# Reading the interface between a minibinder and a RelE/ParE toxin

The target, a type II toxin-antitoxin RelE/ParE family toxin from Gammaproteobacteria: MANYPLRFQSRAEKDLAGLPRKDQIHIIKGITALQNNLFGDIKKLKSTHPEYRLRVGDYRILFEIVDSIIIIHRVGHRREIYR

The starting 76-residue binder: MTLEERLKALLALLEIKLEVVLDQLDVVRAAQSKSGKVRREASRELMKKFDEAFEVASKIAETKFRIRQQRAAQNQ

Two binder helices meet a mostly helical site. There the target offers nonpolar Leu6, Phe8, Leu16, Ile25, Ile28 and Ile31, alongside charged Glu13, Arg21 and Lys29.

All structures and binding changes here are computed, not measured. Each variant mutates the baseline, meaning the best binder so far, and is compared with it.

## 1. Positions 18 and 22

What is the predicted binding consequence of valine in place of Leu18 and phenylalanine in place of Leu22?

Prediction: Decline, and a steep one. The leucines cover target Arg21, Gln24, Ile25, Ile28 and Lys29. The variant cannot be placed reliably, so its contacts are unknown.

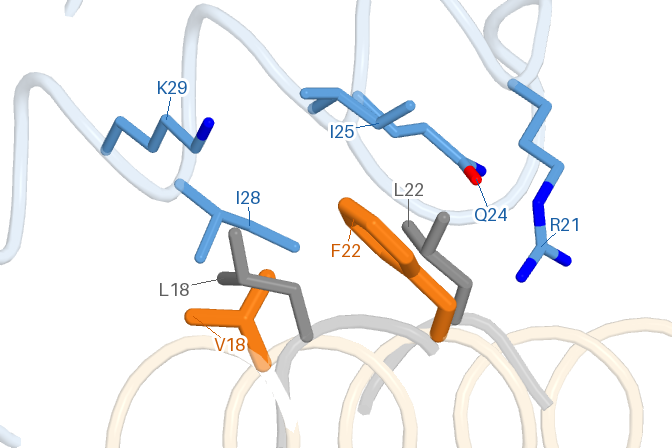
Binder mutations to Val18 and Phe22 (old side chains gray, new orange), with target Arg21, Ile25, Ile28 and Lys29 in blue. Only one of the repeated predictions is pictured each time, with dashes for its possible hydrogen bonds; a bond that most other predictions lack is treated as absent in the text.

## 2. Positions 26 and 50

Do proline in place of Asp26 and leucine in place of Phe50 improve recognition?

Prediction: No, modelled recognition worsens greatly, and no dependable binding arrangement emerges. In the baseline, Asp26 pairs with target Arg21 and Phe50 covers the nonpolar patch. Proline may disrupt the first helix, though neither mutation is isolated here.

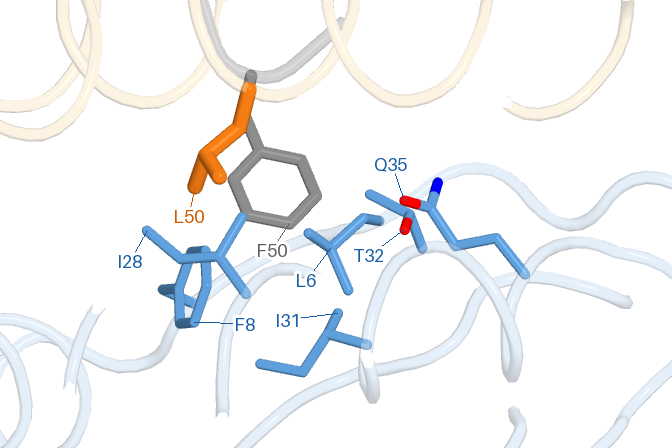
Leucine in place of Phe50, overlaid on the earlier pose, with target Leu6, Phe8, Ile28 and Ile31.

## 3. Positions 16 and 69

Are lysine in place of Ile16 and glutamate in place of Gln69 a help, a hindrance or neither?

Prediction: A help to computed binding. Neither position touches the target consistently, before or after, so contacts do not explain the gain. Both mutations join the baseline.

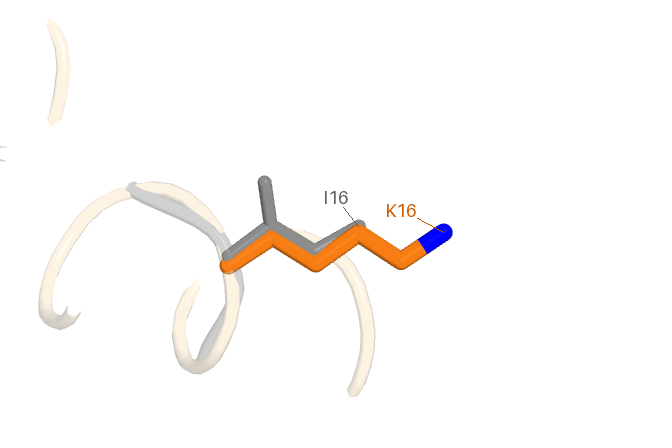
Lysine in place of Ile16, with no target residue close enough to draw.

## 4. Positions 15, 18, 21 and 25

Would arginine, serine, leucine and phenylalanine in place of Glu15, Leu18, Val21 and Leu25, respectively, strengthen the grip?

Prediction: No, the expected grip weakens sharply. Arg15 loses the salt bridge to target Lys29, and small, polar Ser18 leaves target Ile28 and Lys29. Leu21 and Phe25 both press against target Ile28, apparently without compensating.

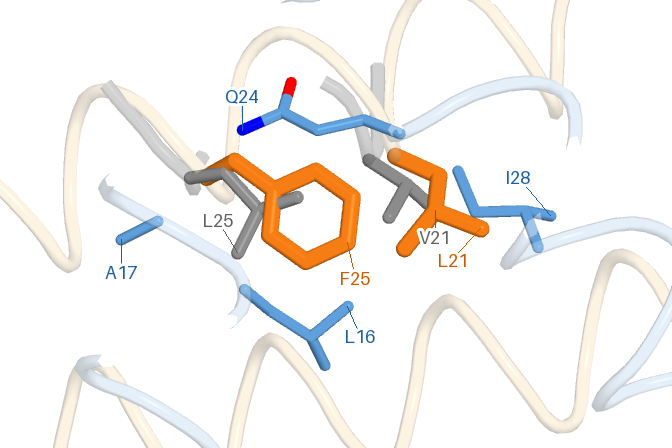
Mutations to Leu21 and Phe25, with target Leu16, Ala17, Gln24 and Ile28.

## 5. Positions 25, 26, 43 and 57

Does the binder retain less affinity with isoleucine in place of Leu25, serine in place of Asp26, and glutamines in place of Ser43 and Ala57?

Prediction: Yes, far less predicted affinity. Ser26 loses the bridge to target Arg21, and Gln43 hydrogen-bonds to the target's Leu6 backbone instead of its Glu13. The binder shifts, with Ile25 reaching target Phe8 and Gln57 only grazing the surface. No single mutation can be blamed.

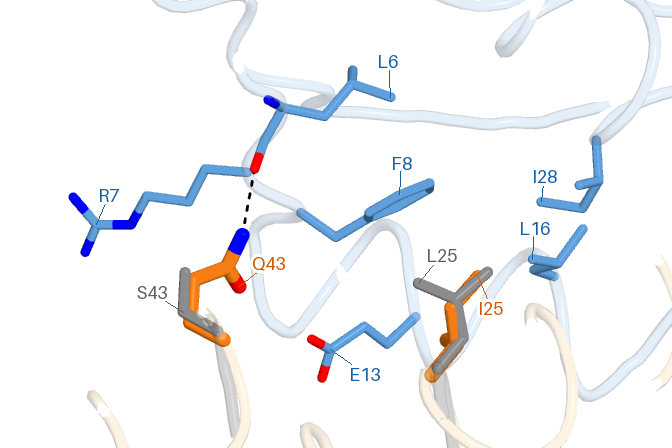
Mutations to Ile25 and Gln43, with the old binder overlaid on the new pose, beside target Leu6, Phe8 and Glu13.

## 6. Position 54

Say we put leucine in place of Phe54. Gain, loss or no real change?

Prediction: A gain in modelled binding. Leucine keeps target Asn3, Gln35 and Asn36 but releases Thr32. The smaller side chain may let the helices settle better, since binder Leu22 now reaches target Ile28 and binder Ser58 hydrogen-bonds to target Asn3. Leu54 is carried forward.

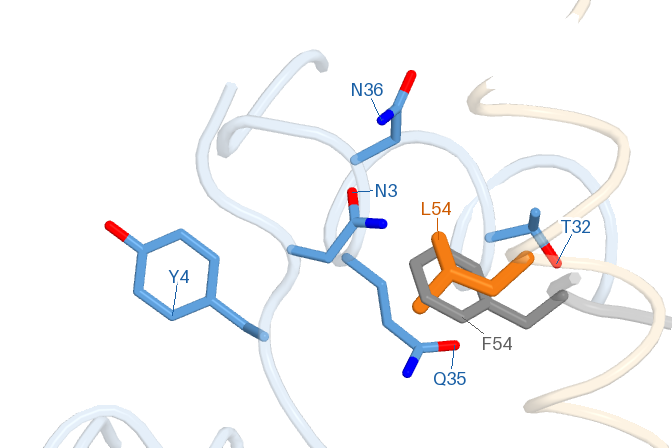
Leucine in place of Phe54, with target Asn3, Thr32, Gln35 and Asn36.

## 7. Positions 22 and 26

Which word describes predicted binding with isoleucine in place of Leu22 and tyrosine in place of Asp26?

Prediction: Decline, by a wide margin. Ile22 loses target Gln24, uncharged Tyr26 cannot form the salt bridge to target Arg21, and binder Asp23 loses its bridge too. Both packing and charge pairing probably suffer.

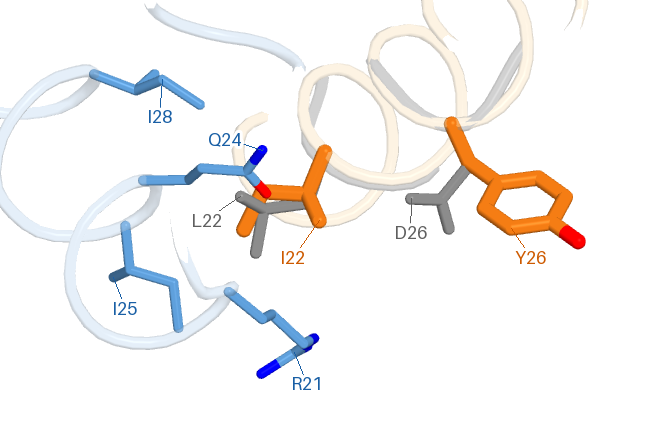
Mutations to Ile22 and Tyr26, with target Arg21, Gln24, Ile25 and Ile28.

## 8. Position 22

Does phenylalanine in place of Leu22, alone, improve recognition?

Prediction: No, computed recognition is much worse. The ring touches the same target residues as leucine, but binder Leu18 leaves target Ile25, and binder Glu19 and Asp23 release target Arg21. Its bulk may disturb the surrounding fit.

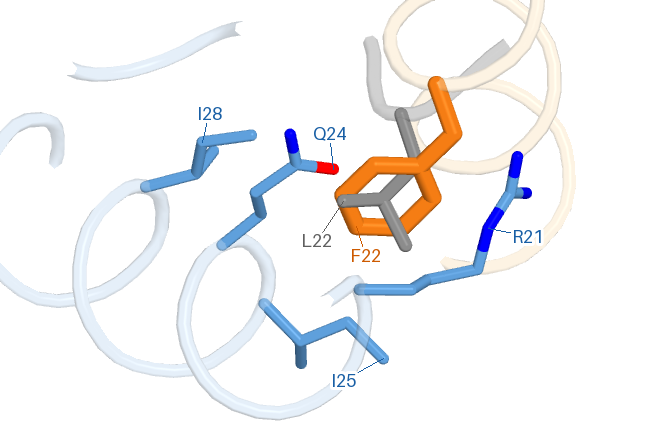
Phenylalanine in place of Leu22, with target Arg21, Gln24, Ile25 and Ile28.

## 9. Positions 15, 51, 53 and 64

What is your verdict on glutamine, asparagine, tyrosine and arginine in place of Glu15, Asp51, Ala53 and Lys64, respectively: help, hindrance or neither?

Prediction: A help to expected binding. Tyr53 lies against target Ile28 and Thr32, where alanine hardly reaches. That added packing is a plausible but unproven cause, as Gln15 gives up the bridge to target Lys29 and Asn51 and Arg64 make no lasting contact. All four enter the baseline.

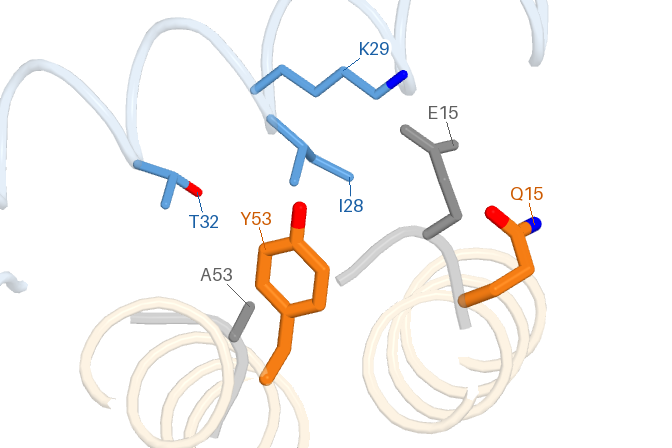
Mutations to Tyr53 and Gln15, with target Ile28, Lys29 and Thr32.

## 10. Position 50

Would leucine in place of Phe50 strengthen the grip?

Prediction: No, modelled binding stays roughly level, and Phe50 remains. The ring touches target Leu6, Phe8, Ile28 and Ile31, whereas leucine keeps only Phe8. This tolerance points toward proline as the problem in variant 2, although the baseline has since changed.

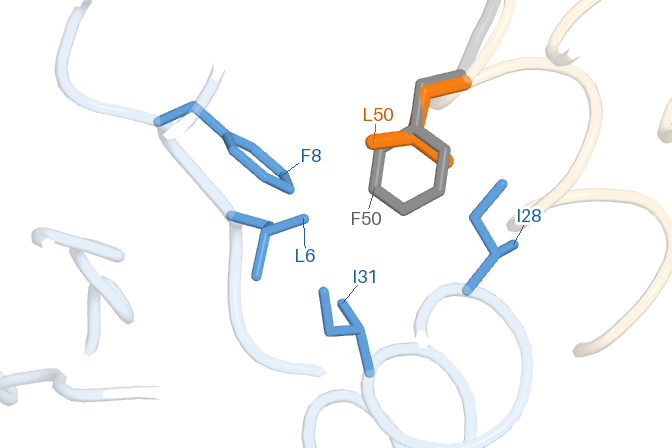
Leucine in place of Phe50, with target Leu6, Phe8, Ile28 and Ile31.

## 11. Position 46

Does the binder retain less affinity with phenylalanine in place of Leu46?

Prediction: No, predicted affinity is about the same. The ring keeps target Glu13 and adds target Phe8, but an extra contact need not bring a benefit. Leu46 stays.

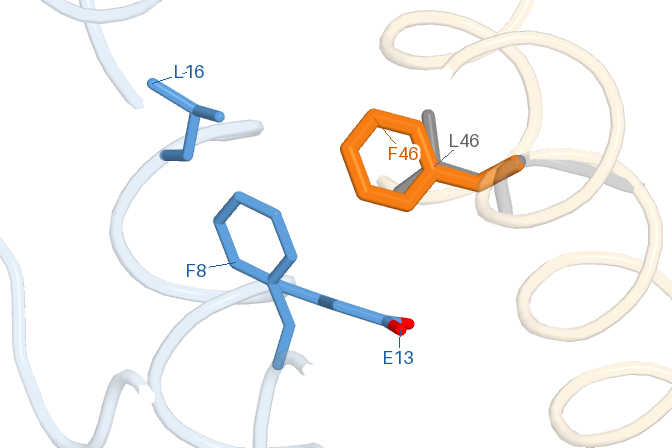
Phenylalanine in place of Leu46, with target Phe8, Glu13 and Leu16.

## 12. Positions 22 and 54

Say we put glutamate in place of Leu22 and glutamine in place of Leu54. Gain, loss or no real change?

Prediction: A loss in computed binding. Glu22 gains a bridge to target Arg21 as binder Glu19 loses one. Gln54 hydrogen-bonds to target Asn3 but leaves target Thr32. The new bonds may not repay the cost of removing polar groups from water.

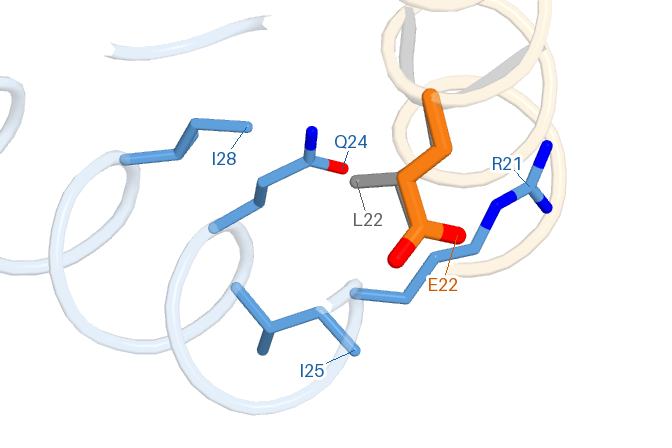
Glutamate in place of Leu22, with target Arg21, Gln24, Ile25 and Ile28.

## 13. Positions 29 and 58

What change in predicted binding follows glutamate in place of Arg29 and glutamine in place of Ser58?

Prediction: None, essentially. Glu29 still touches target Ala17 but cannot donate arginine's hydrogen bond to its backbone. Gln58 keeps the bond to target Asn3 and adds packing there. The effects may be small or may cancel, and neither mutation is kept.

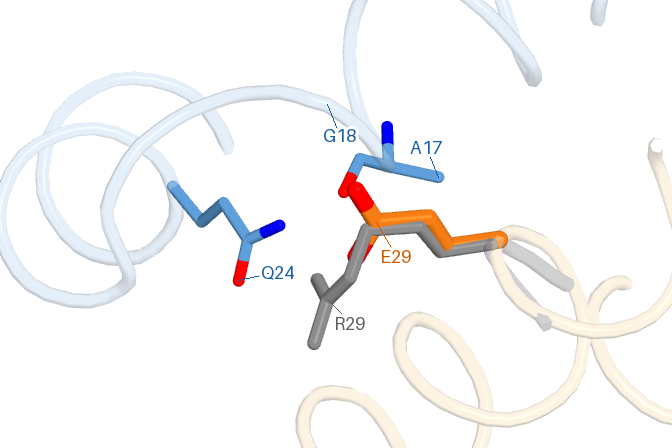
Glutamate in place of Arg29, with target Ala17, Gly18 and Gln24.

## 14. Positions 19 and 29

Do arginine in place of Glu19 and methionine in place of Arg29 improve recognition?

Prediction: No, modelled recognition is largely unaffected, and the baseline stands. Met29 rests on target Ala17 and Gly18 without the hydrogen bond. Binder positions 19 and 23 both lose their bridges to target Arg21, suggesting that those losses alone do not explain variant 8.

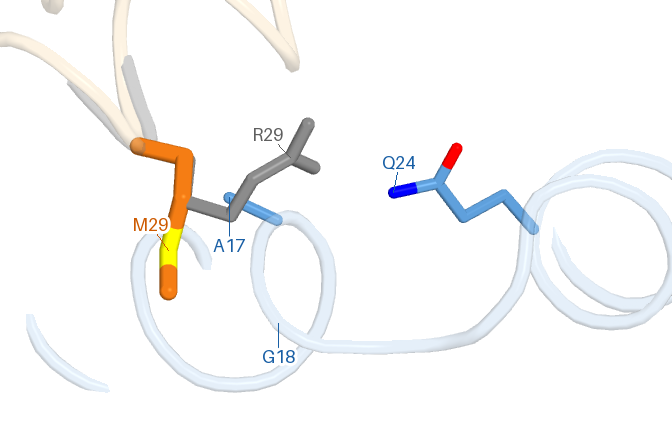
Methionine in place of Arg29, with target Ala17, Gly18 and Gln24.

## 15. Positions 22 and 53

Are valine in place of Leu22 and asparagine in place of Tyr53 a help, a hindrance or neither?

Prediction: A major hindrance to expected binding. Val22 still touches target Arg21 but loses the backbone hydrogen bond to it, while Asn53 only brushes target Ile28 and Thr32. Shortening both side chains probably leaves the interface underfilled.

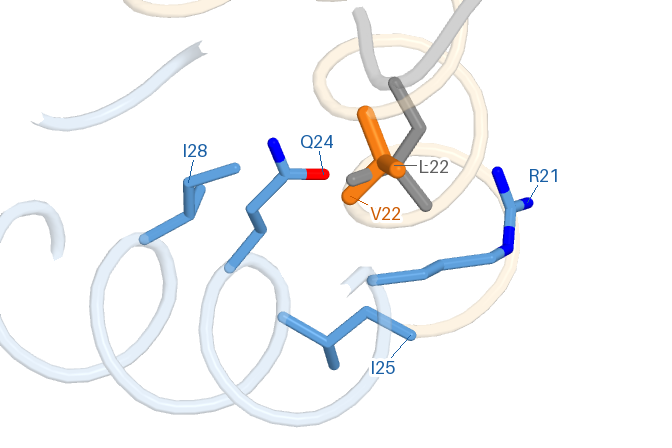
Valine in place of Leu22, with target Arg21, Gln24, Ile25 and Ile28.

## 16. Positions 19 and 47

Would aspartate in place of Glu19 and valine in place of Met47 strengthen the grip?

Prediction: No, the computed grip weakens. Shorter Asp19 misses target Arg21, and Val47 loses target Phe8. Because variant 14 tolerates losing that salt bridge, the loss of methionine's reach is the likelier cause.

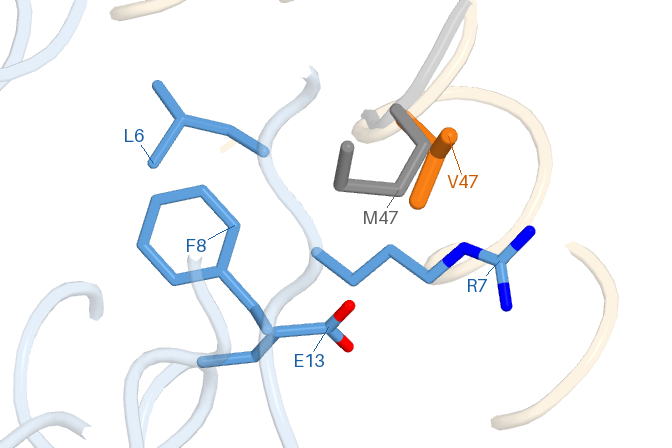
Valine in place of Met47, with target Leu6, Arg7, Phe8 and Glu13.

## 17. Positions 15, 38, 45 and 58

Does the binder retain less affinity with glutamate, threonine, methionine and glycine in place of Gln15, Val38, Glu45 and Ser58, respectively?

Prediction: No, predicted affinity holds about steady. Glu15 does not recover its bridge to target Lys29, and positions 38 and 45 stay off the interface. Gly58 loses the hydrogen bond to target Asn3 at little apparent cost. The baseline is unchanged.

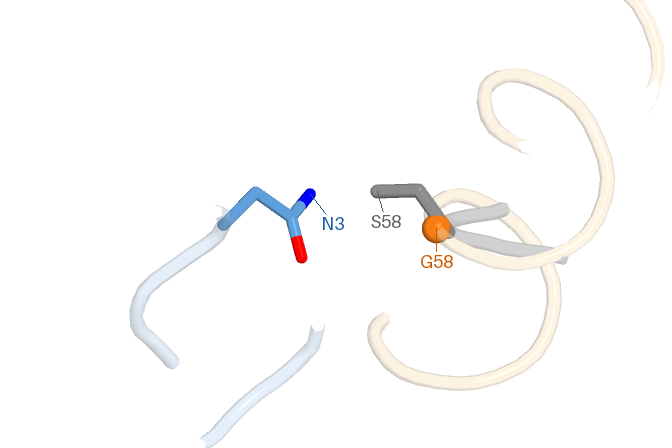
Glycine in place of Ser58, with target Asn3.

## What this target wants

The best design is variant 9, predicted to bind far better than the start, with a confidently modelled interface. It carries Gln15, Lys16, Asn51, Tyr53, Leu54, Arg64 and Glu69.

Its sequence: MTLEERLKALLALLQKKLEVVLDQLDVVRAAQSKSGKVRREASRELMKKFNEYLEVASKIAETRFRIREQRAAQNQ

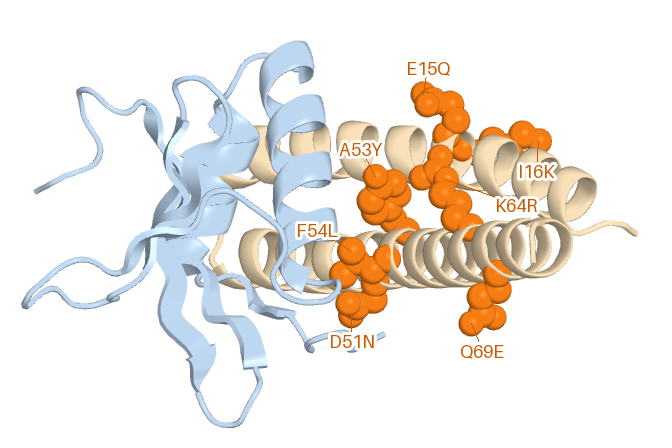
The final complex, with the target pale blue, the binder pale orange and side chains that differ from the start as orange spheres.

On the binder's first helix, the predictions favor leucine at 22, against target Arg21 and Ile25. Every variant replacing it fares worse, though only phenylalanine is tested alone. They also favor keeping nonpolar Leu18 on target Ile28, Leu25 on target Leu16, and acidic Asp26 paired with target Arg21, although that evidence comes from combined mutations.

On the second helix, they favor leucine over phenylalanine at 54. Less certainly, they favor long, nonpolar Met47 against target Phe8 and aromatic Tyr53 over target Ile28 and Thr32. Binder positions 46 and 50 each accept leucine or phenylalanine in the final design, and the polar contacts from 15, 19, 29 and 58 appear dispensable.

The predictions argue against proline within the first helix, removing the acid at 26, reshaping Leu22, and replacing the main packing residues with small or polar ones.